Client: Which surface of the target does this nanobody cover? The target is a DUF465 domain-containing protein from Escherichia coli.

Target sequence: MNMFLKYHDVMSTLKGRHQHFDRLYSQYCSLERQIARLETDFGGGYSMKVVILKLERLDVKRELQTLLEEEAKHLRQGLK

Starting nanobody: QVQLVESGGSLVQPGGSLRLSCAASGRTFSINHTGWFRQAPGKEREFVAAISNRTGGKNYADSAKGRFTLSRDNTKNTVYLQMNSLKPDDTAVYYCAAVIPRVRSHPPLVEIYWGQGTQVTVSS

Modelled complex:
């Protein structure tokens, strides 16, 4: 499932107001752009640099998912 | 900086097992990922497996899934690759790699540090 669709409402509450979220989100988007450029420009996603960037992106994605789930849990439990 | 020393490469028969070790020293707290790559004669270096120091997440190339297992001993700053059901196609020099974020880079960049390699040969 696309993380950004699943947590859309939570992300709306954090964006611009949660420093750790903003850093992780910026890192994720930067890695996405770097990977896309390399795969488009060089016609293959298997260069060692692309592999390494994908590993870093996965790590940031996992951290984002953890943060978003904890915040979603707070919203579900704390209603108000 | 970071230094990486691989060990455990050997000659084994098909179906055999080996455990590779990658010991890290120096600024090891900076390492985001420790991974294994391999290079067979006449081929490009290819990804085998990696473990995240930040999340503990493990990632395997399709050729390694189900046969190879990563583990980590943080007290020794060492990552292990347990290789089972070895095939002749696994013959290669296996390199340990450490992925370190470049400080203050925009966009965020990473550096890769390599070990010297350890030879694995799978032959009758």
């Amino acid at each position: 499932m696309n993380m950004f669709l699943k947590y859309h409402d939570v992300m709306s509450t954090l964006k611009g107001r949660h420093q750790h979220f903003d850093r992780l989100y910026s890192q994720y988007c930067s890695l996405e752009r770097q990977i896309a450029r390399l795969e488009t420009d060089f016609g293959g996603g298997y260069s060692m640099k692309v592999v390494i960037l994908k590993l870093e992106r996965l790590d940031v994605k996992r951290e984002l998912q953890t943060l978003l789930e904890e915040e979603a849990k707070h919203l579900r439990q704390g209603l108000k | 900086q970071v230094q990486l020393v691989e060990s455990g490469g050997s000659l084994v028969q098909p179906g055999g097992s080996l455990r590779l070790s990658c010991a890290a020293s120096g600024r090891t707290f900076s390492i985001n990922h420790t991974g294994w790559f391999r290079q067979a004669p006449g081929k490009e270096r290819e990804f085998v497996a990696a473990i995240s120091n930040r999340t503990g997440g493990k990632n395997y190339a399709d050729s390694a899934k189900g046969r190879f297992t990563l583990s980590r001993d943080n007290t020794k700053n060492t990552v292990y690759l347990q290789m089972n059901s070895l095939k002749p196609d696994d013959t290669a020099v296996y390199y340990c790699a450490a992925v370190i974020p470049r400080v203050r880079s925009h966009p965020p960049l990473v550096e890769i540090y390599w070990g010297q390699g350890t030879q694995v040969t799978v032959s009758s």

Consultant: It covers a helical face that runs from hydrophobic to acidic. Numbering sequentially along each chain, with no antibody scheme, binder framework residues F37, R45, F47 and W114 cover a patch formed by target M48, V51, I52 and L55. CDR1 and CDR2 make polar contacts with target E56, D59 and E63, while CDR3 lies against I52 and E56. The structures and binding changes here are a model's plausible estimates, and none has been measured.

Client: What happens in the first step, A50→F with G57→D in CDR2?

Consultant: Computed binding goes down, so the starting design remains the current lead. Binder A50 rests against target L55, and G57 grazes target R62. Phenylalanine may crowd that space, but the variant cannot be placed reliably, and either mutation could be responsible.

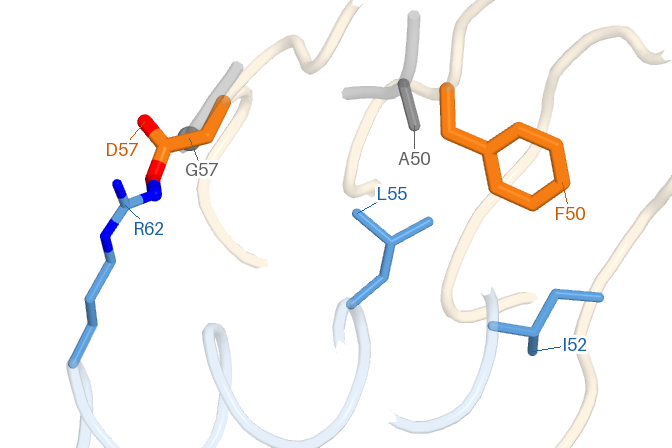
A50→F and G57→D near target I52, L55 and R62, with old side chains gray, new ones orange and target residues blue. Here and below, any dashes link polar atoms that lie close in one sampled model; the text counts only contacts that most of the models share.

Client: And S105→P in CDR3?

Consultant: Computed binding goes up, and this becomes the current lead. The serine has no lasting contact, while proline brushes target S30 and R33. Binder L109 now meets target S30 and L31, and binder N32 hydrogen-bonds to target D59, although binder P108 loses its backbone bond to target Q34. Proline restricts the backbone, so it may steady a useful loop shape.

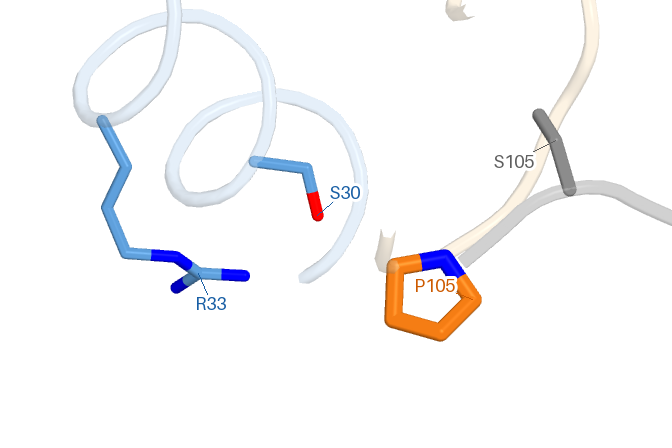
S105→P beside target S30 and R33, with the old binder overlaid on the new pose.

Client: What about N59→W in CDR2 with V110→L in CDR3?

Consultant: That sends computed binding far down. Tryptophan adds target L58 and R62 to the asparagine's contact with L55, and leucine adds target I52 to L53 and E56. However, binder N32 and V99 stop packing against target E56, and N32 loses its bond to target D59. The extra bulk may unseat other parts of the interface.

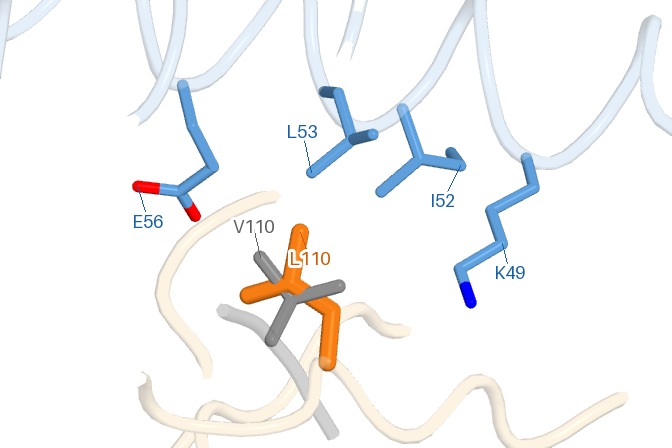
V110→L among target K49, I52, L53 and E56.

Client: How do S52→G, T55→S and N59→G fare in CDR2?

Consultant: Computed binding drops sharply. In the current lead, S52 and T55 both hydrogen-bond to target D59, and binder N59 lies against target L55. The variant has no dependable pose, but trimming all three plausibly weakens the hold on that stretch of helix.

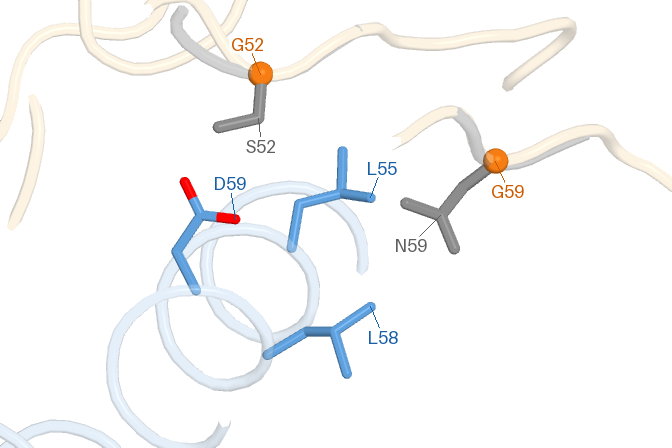
N59→G and S52→G overlaid on the earlier pose, near target L55, L58 and D59.

Client: And S52→G with G57→F, plus L109→K in CDR3?

Consultant: Computed binding goes down a long way here too. Glycine removes the hydroxyl that bonds to target D59, phenylalanine adds bulk where there is no regular contact, and lysine puts a charge where leucine meets target S30, L31 and Q34. Without a trustworthy pose, their effects remain uncertain.

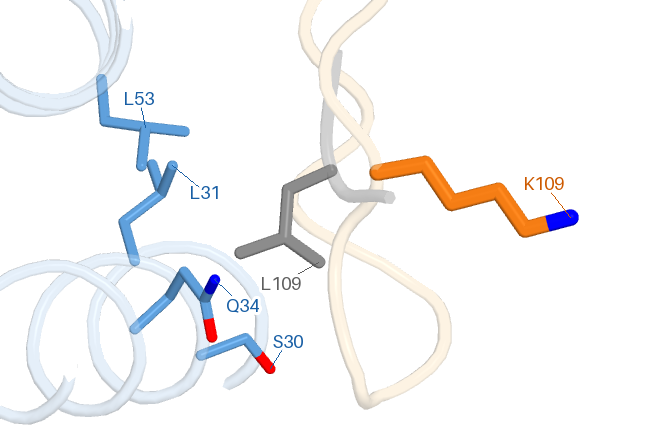
L109→K overlaid on the earlier pose, near target S30, L31, Q34 and L53.

Client: What do I100→F, P101→I and V103→I do in CDR3?

Consultant: Together they raise computed binding, and all three enter the current lead. Binder P101 and V103 only skim the surface. In a shifted pose, I101 sits against target I52 and E56, and I103 against target Q27, L31 and E56. Binder R54 gains a salt bridge to target D59, while binder N32 loses its hydrogen bonds. Fuller packing is a likely explanation, though no mutation is isolated. Binder position 100 makes no consistent contact before or after.

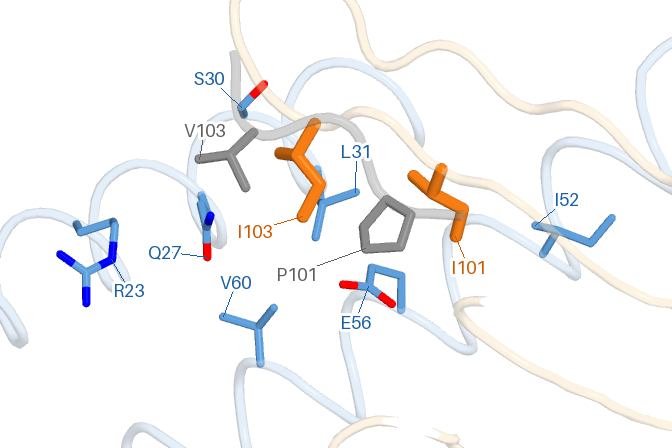
V103→I and P101→I with target residues including Q27, L31, I52 and E56.

Client: What comes of G57→Y with N59→Q?

Consultant: Computed binding stays about level, and the current lead is kept. Tyrosine reaches target L58 and hydrogen-bonds to target R62, which glycine only grazes. Glutamine gives up the asparagine's bond to R62 for one to the backbone of target L55, and touches L55 and L58. These exchanges may simply balance.

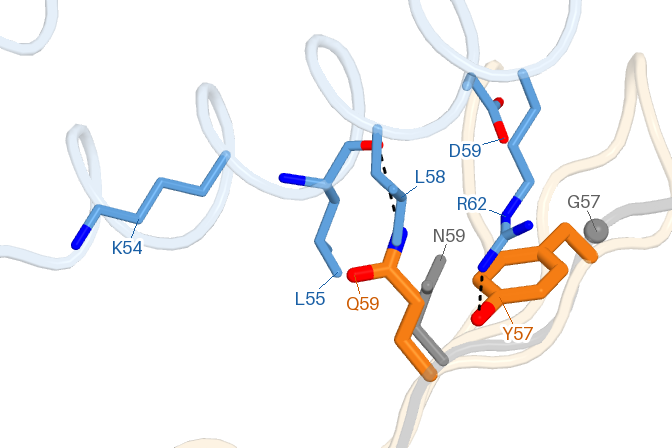
N59→Q and G57→Y beside target K54, L55, L58, D59 and R62.

Client: And V99→I with I112→V, at the two ends of CDR3?

Consultant: Computed binding rises, and both are carried forward. Binder position 99 keeps its contact with target I52 using a larger side chain. Position 112 lets go of target M48 and now only brushes I52, while binder R54 gains packing against target D59. The contacts do not clearly explain the gain.

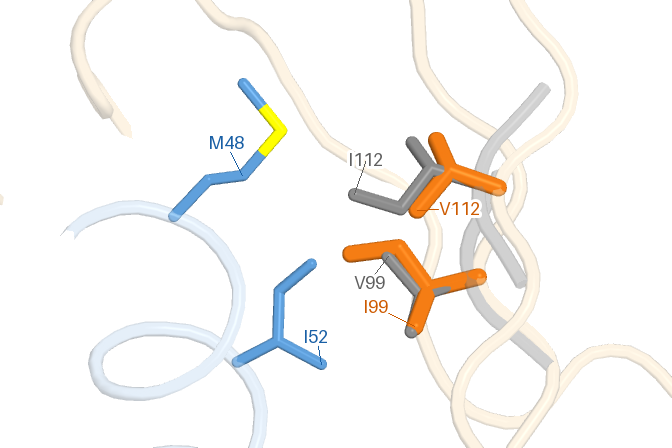
V99→I and I112→V next to target M48 and I52.

Client: How does K58→G with N59→V turn out in CDR2?

Consultant: This step lowers computed binding. Binder position 58 stays marginal, grazing target L58 in place of R62. Valine touches target K54 and L55 but cannot make the asparagine's hydrogen bond to R62. The pose shifts toward target Y46, and framework contacts with target M48, I52 and L55 are lost.

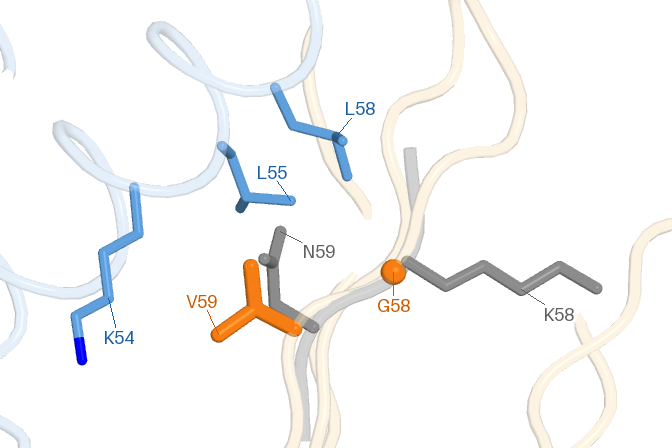
N59→V and K58→G near target K54, L55 and L58, with the old binder overlaid on the new pose.

Client: What about S52→K alone?

Consultant: Computed binding goes down. Lysine forms a salt bridge with target E56 and lies against target D59, but the serine's hydrogen bond to D59 is gone. Binder H33 switches its own bond from E56 to D59 and leaves target L55. A complementary charge apparently does not make up for disturbing this compact network.

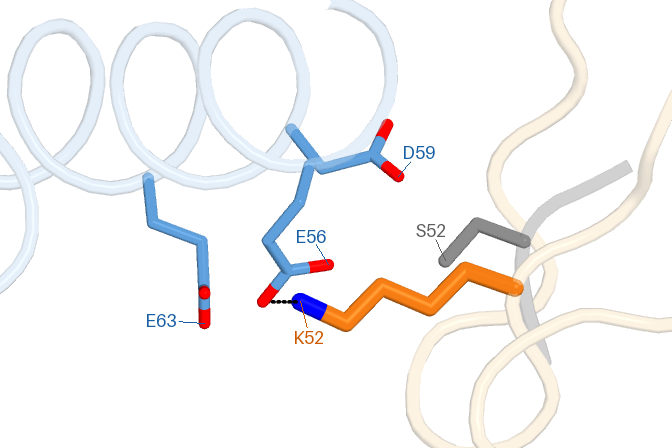
S52→K with target E56, D59 and E63.

Client: And K58→V together with I101→N?

Consultant: The pair takes computed binding steeply down. Valine loses the lysine's faint contact with target R62. Asparagine still meets target E56 but loses the isoleucine's contact with target I52. Binder F37 also leaves I52, and binder H33 and H106 lose hydrogen bonds. Uncovering a hydrophobic residue is a plausible cost, though the two mutations are not separated.

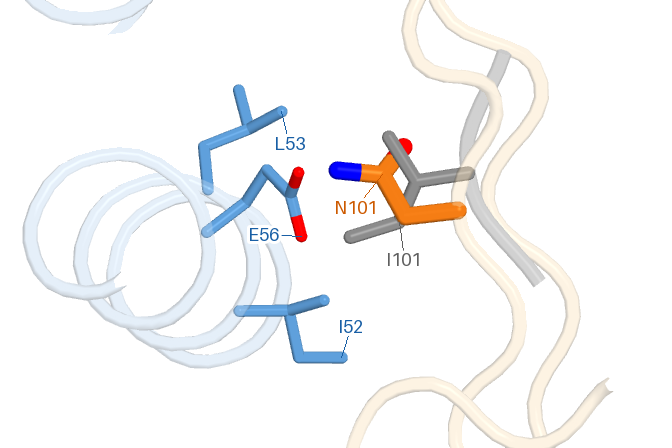
I101→N near target I52, L53 and E56.

Client: What does L109→S do?

Consultant: Computed binding is essentially unchanged, so leucine stays. In the current lead, L109 no longer touches the target consistently, and neither does serine. New contacts from binder K58 to target R62 and binder P107 to target Q34 bring no evident benefit.

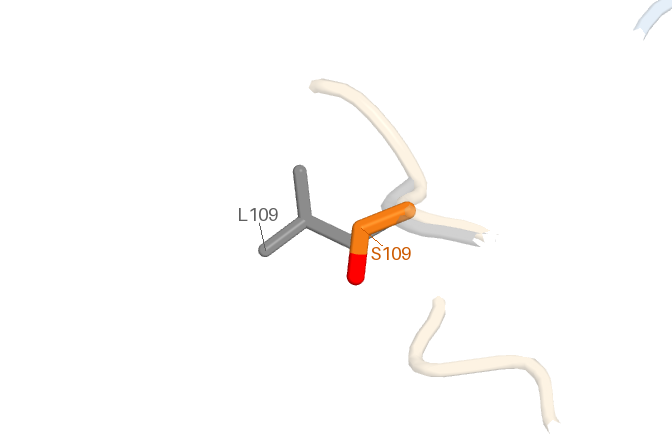
L109→S, with no target residue close enough to be drawn.

Client: How about S52→D, G57→P and I103→V?

Consultant: There is a large fall in computed binding. Aspartate makes a salt bridge to target R62, but replaces the hydrogen bond to target D59 with a nearby like charge, which probably repels. Proline, like glycine, only skims R62. As the pose shifts, binder position 103 trades target Q27, L31 and E56 for V60 and E63.

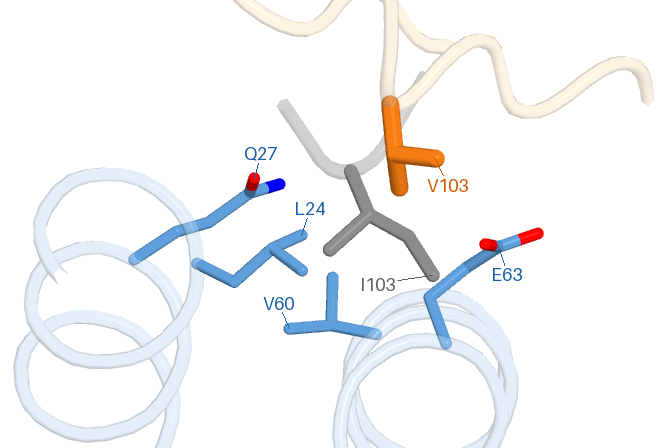
I103→V with target L24, Q27, V60 and E63, the old binder overlaid on the new pose.

Client: What follows from H33→I in CDR1, with S52→E and R104→T?

Consultant: Computed binding goes far down, and the nanobody sits differently. Binder position 33 leaves target L55 and E56 for M48 and V51. Glutamate bonds to target Y46 where serine bonds to D59, and threonine loses the arginine's contact with target Q27. Losing two partners of the acidic patch may be what displaces the binder.

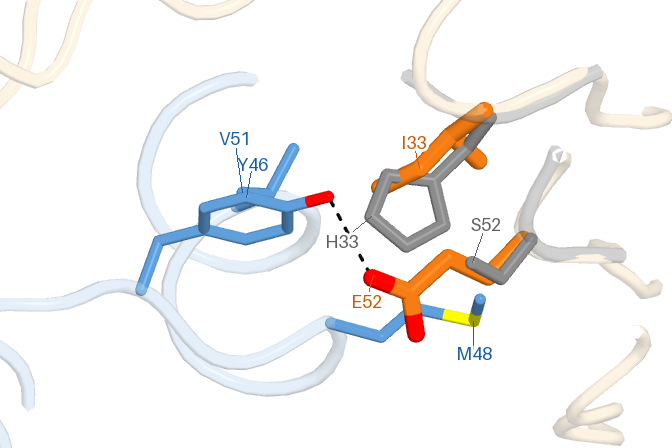
H33→I and S52→E near target Y46, M48 and V51, with the old binder overlaid on the new pose.

Client: And N32→Y in CDR1, with I101→K and V112→Y?

Consultant: Computed binding falls heavily, and no reliable pose emerges. Binder N32 and V112 lightly touch target E56 and I52 respectively, while binder I101 rests against both. The tyrosines may be too large, and lysine may cover I52 poorly, but that is conjecture.

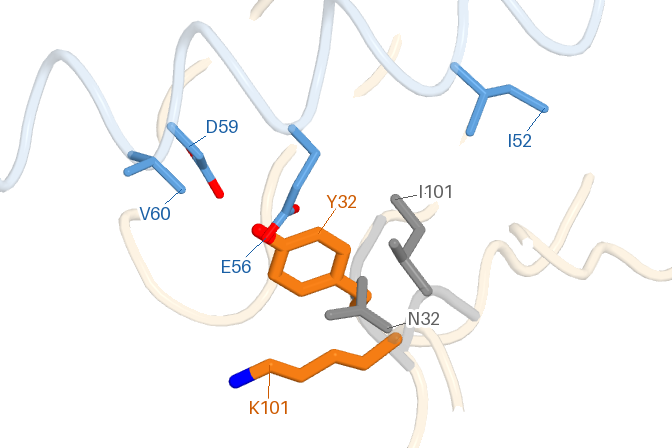
I101→K and N32→Y overlaid on the earlier pose, near target I52, E56, D59 and V60.

Client: What about H33→Y with N59→I?

Consultant: Computed binding goes down, leaving the current lead in place. Both positions still touch target L55, but tyrosine bonds to target D59 in place of E56, and isoleucine cannot bond to target R62. The pose slides toward target Y46 and sheds framework contacts, much as in the step containing N59→V, which hints that an amide here helps position the binder.

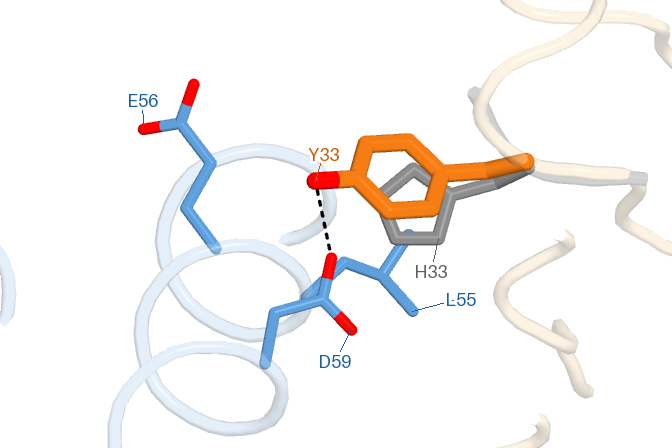
H33→Y beside target L55, E56 and D59, with the old binder overlaid on the new pose.

Client: Which design comes out best overall?

Consultant: The one carrying S105→P, I100→F, P101→I, V103→I, V99→I and I112→V, all in CDR3. Its computed binding is far above the start's, and its interface is predicted with confidence.

Final nanobody: QVQLVESGGSLVQPGGSLRLSCAASGRTFSINHTGWFRQAPGKEREFVAAISNRTGGKNYADSAKGRFTLSRDNTKNTVYLQMNSLKPDDTAVYYCAAIFIRIRPHPPLVEVYWGQGTQVTVSS

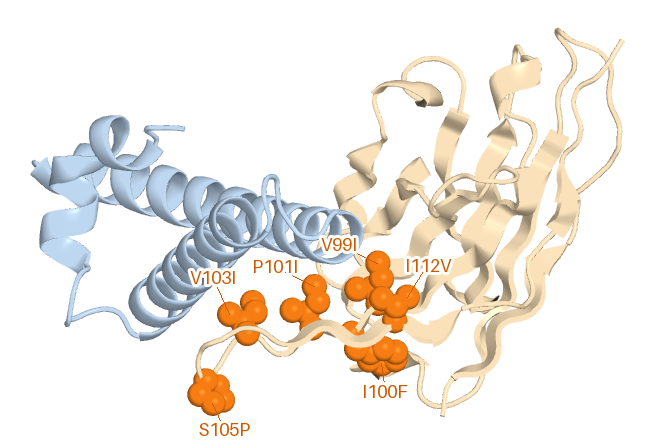
The whole final complex, with the target pale blue, the binder pale orange and side chains that differ from the start as orange spheres.

Client: So what does this target want from a binder?

Consultant: The predictions favor nonpolar cover over target M48, V51, I52 and L55, supplied by binder F37, F47, A50 and W114 together with branched I99, I101 and V110. They also favor a CDR3 that reaches target Q27 through Q34 using I103, R104, H106 and P108, with proline at 105.

At target E56, D59 and E63, they favor well-placed hydrogen-bond donors: histidine at binder position 33, small hydroxyl side chains at 52 and 55, and arginine at 54 for salt bridges. An amide suits binder position 59, beside target L55 and R62.

They argue against lysine at binder position 52. Less certainly, because these mutations come in groups, they disfavor glycine or an acid there, polar residues at 101, hydrophobic ones at 59, bulk at 50 and replacing H33. Above all, they discourage new contacts that come at the expense of covering target I52 or of the hydrogen bonds to target E56 and D59.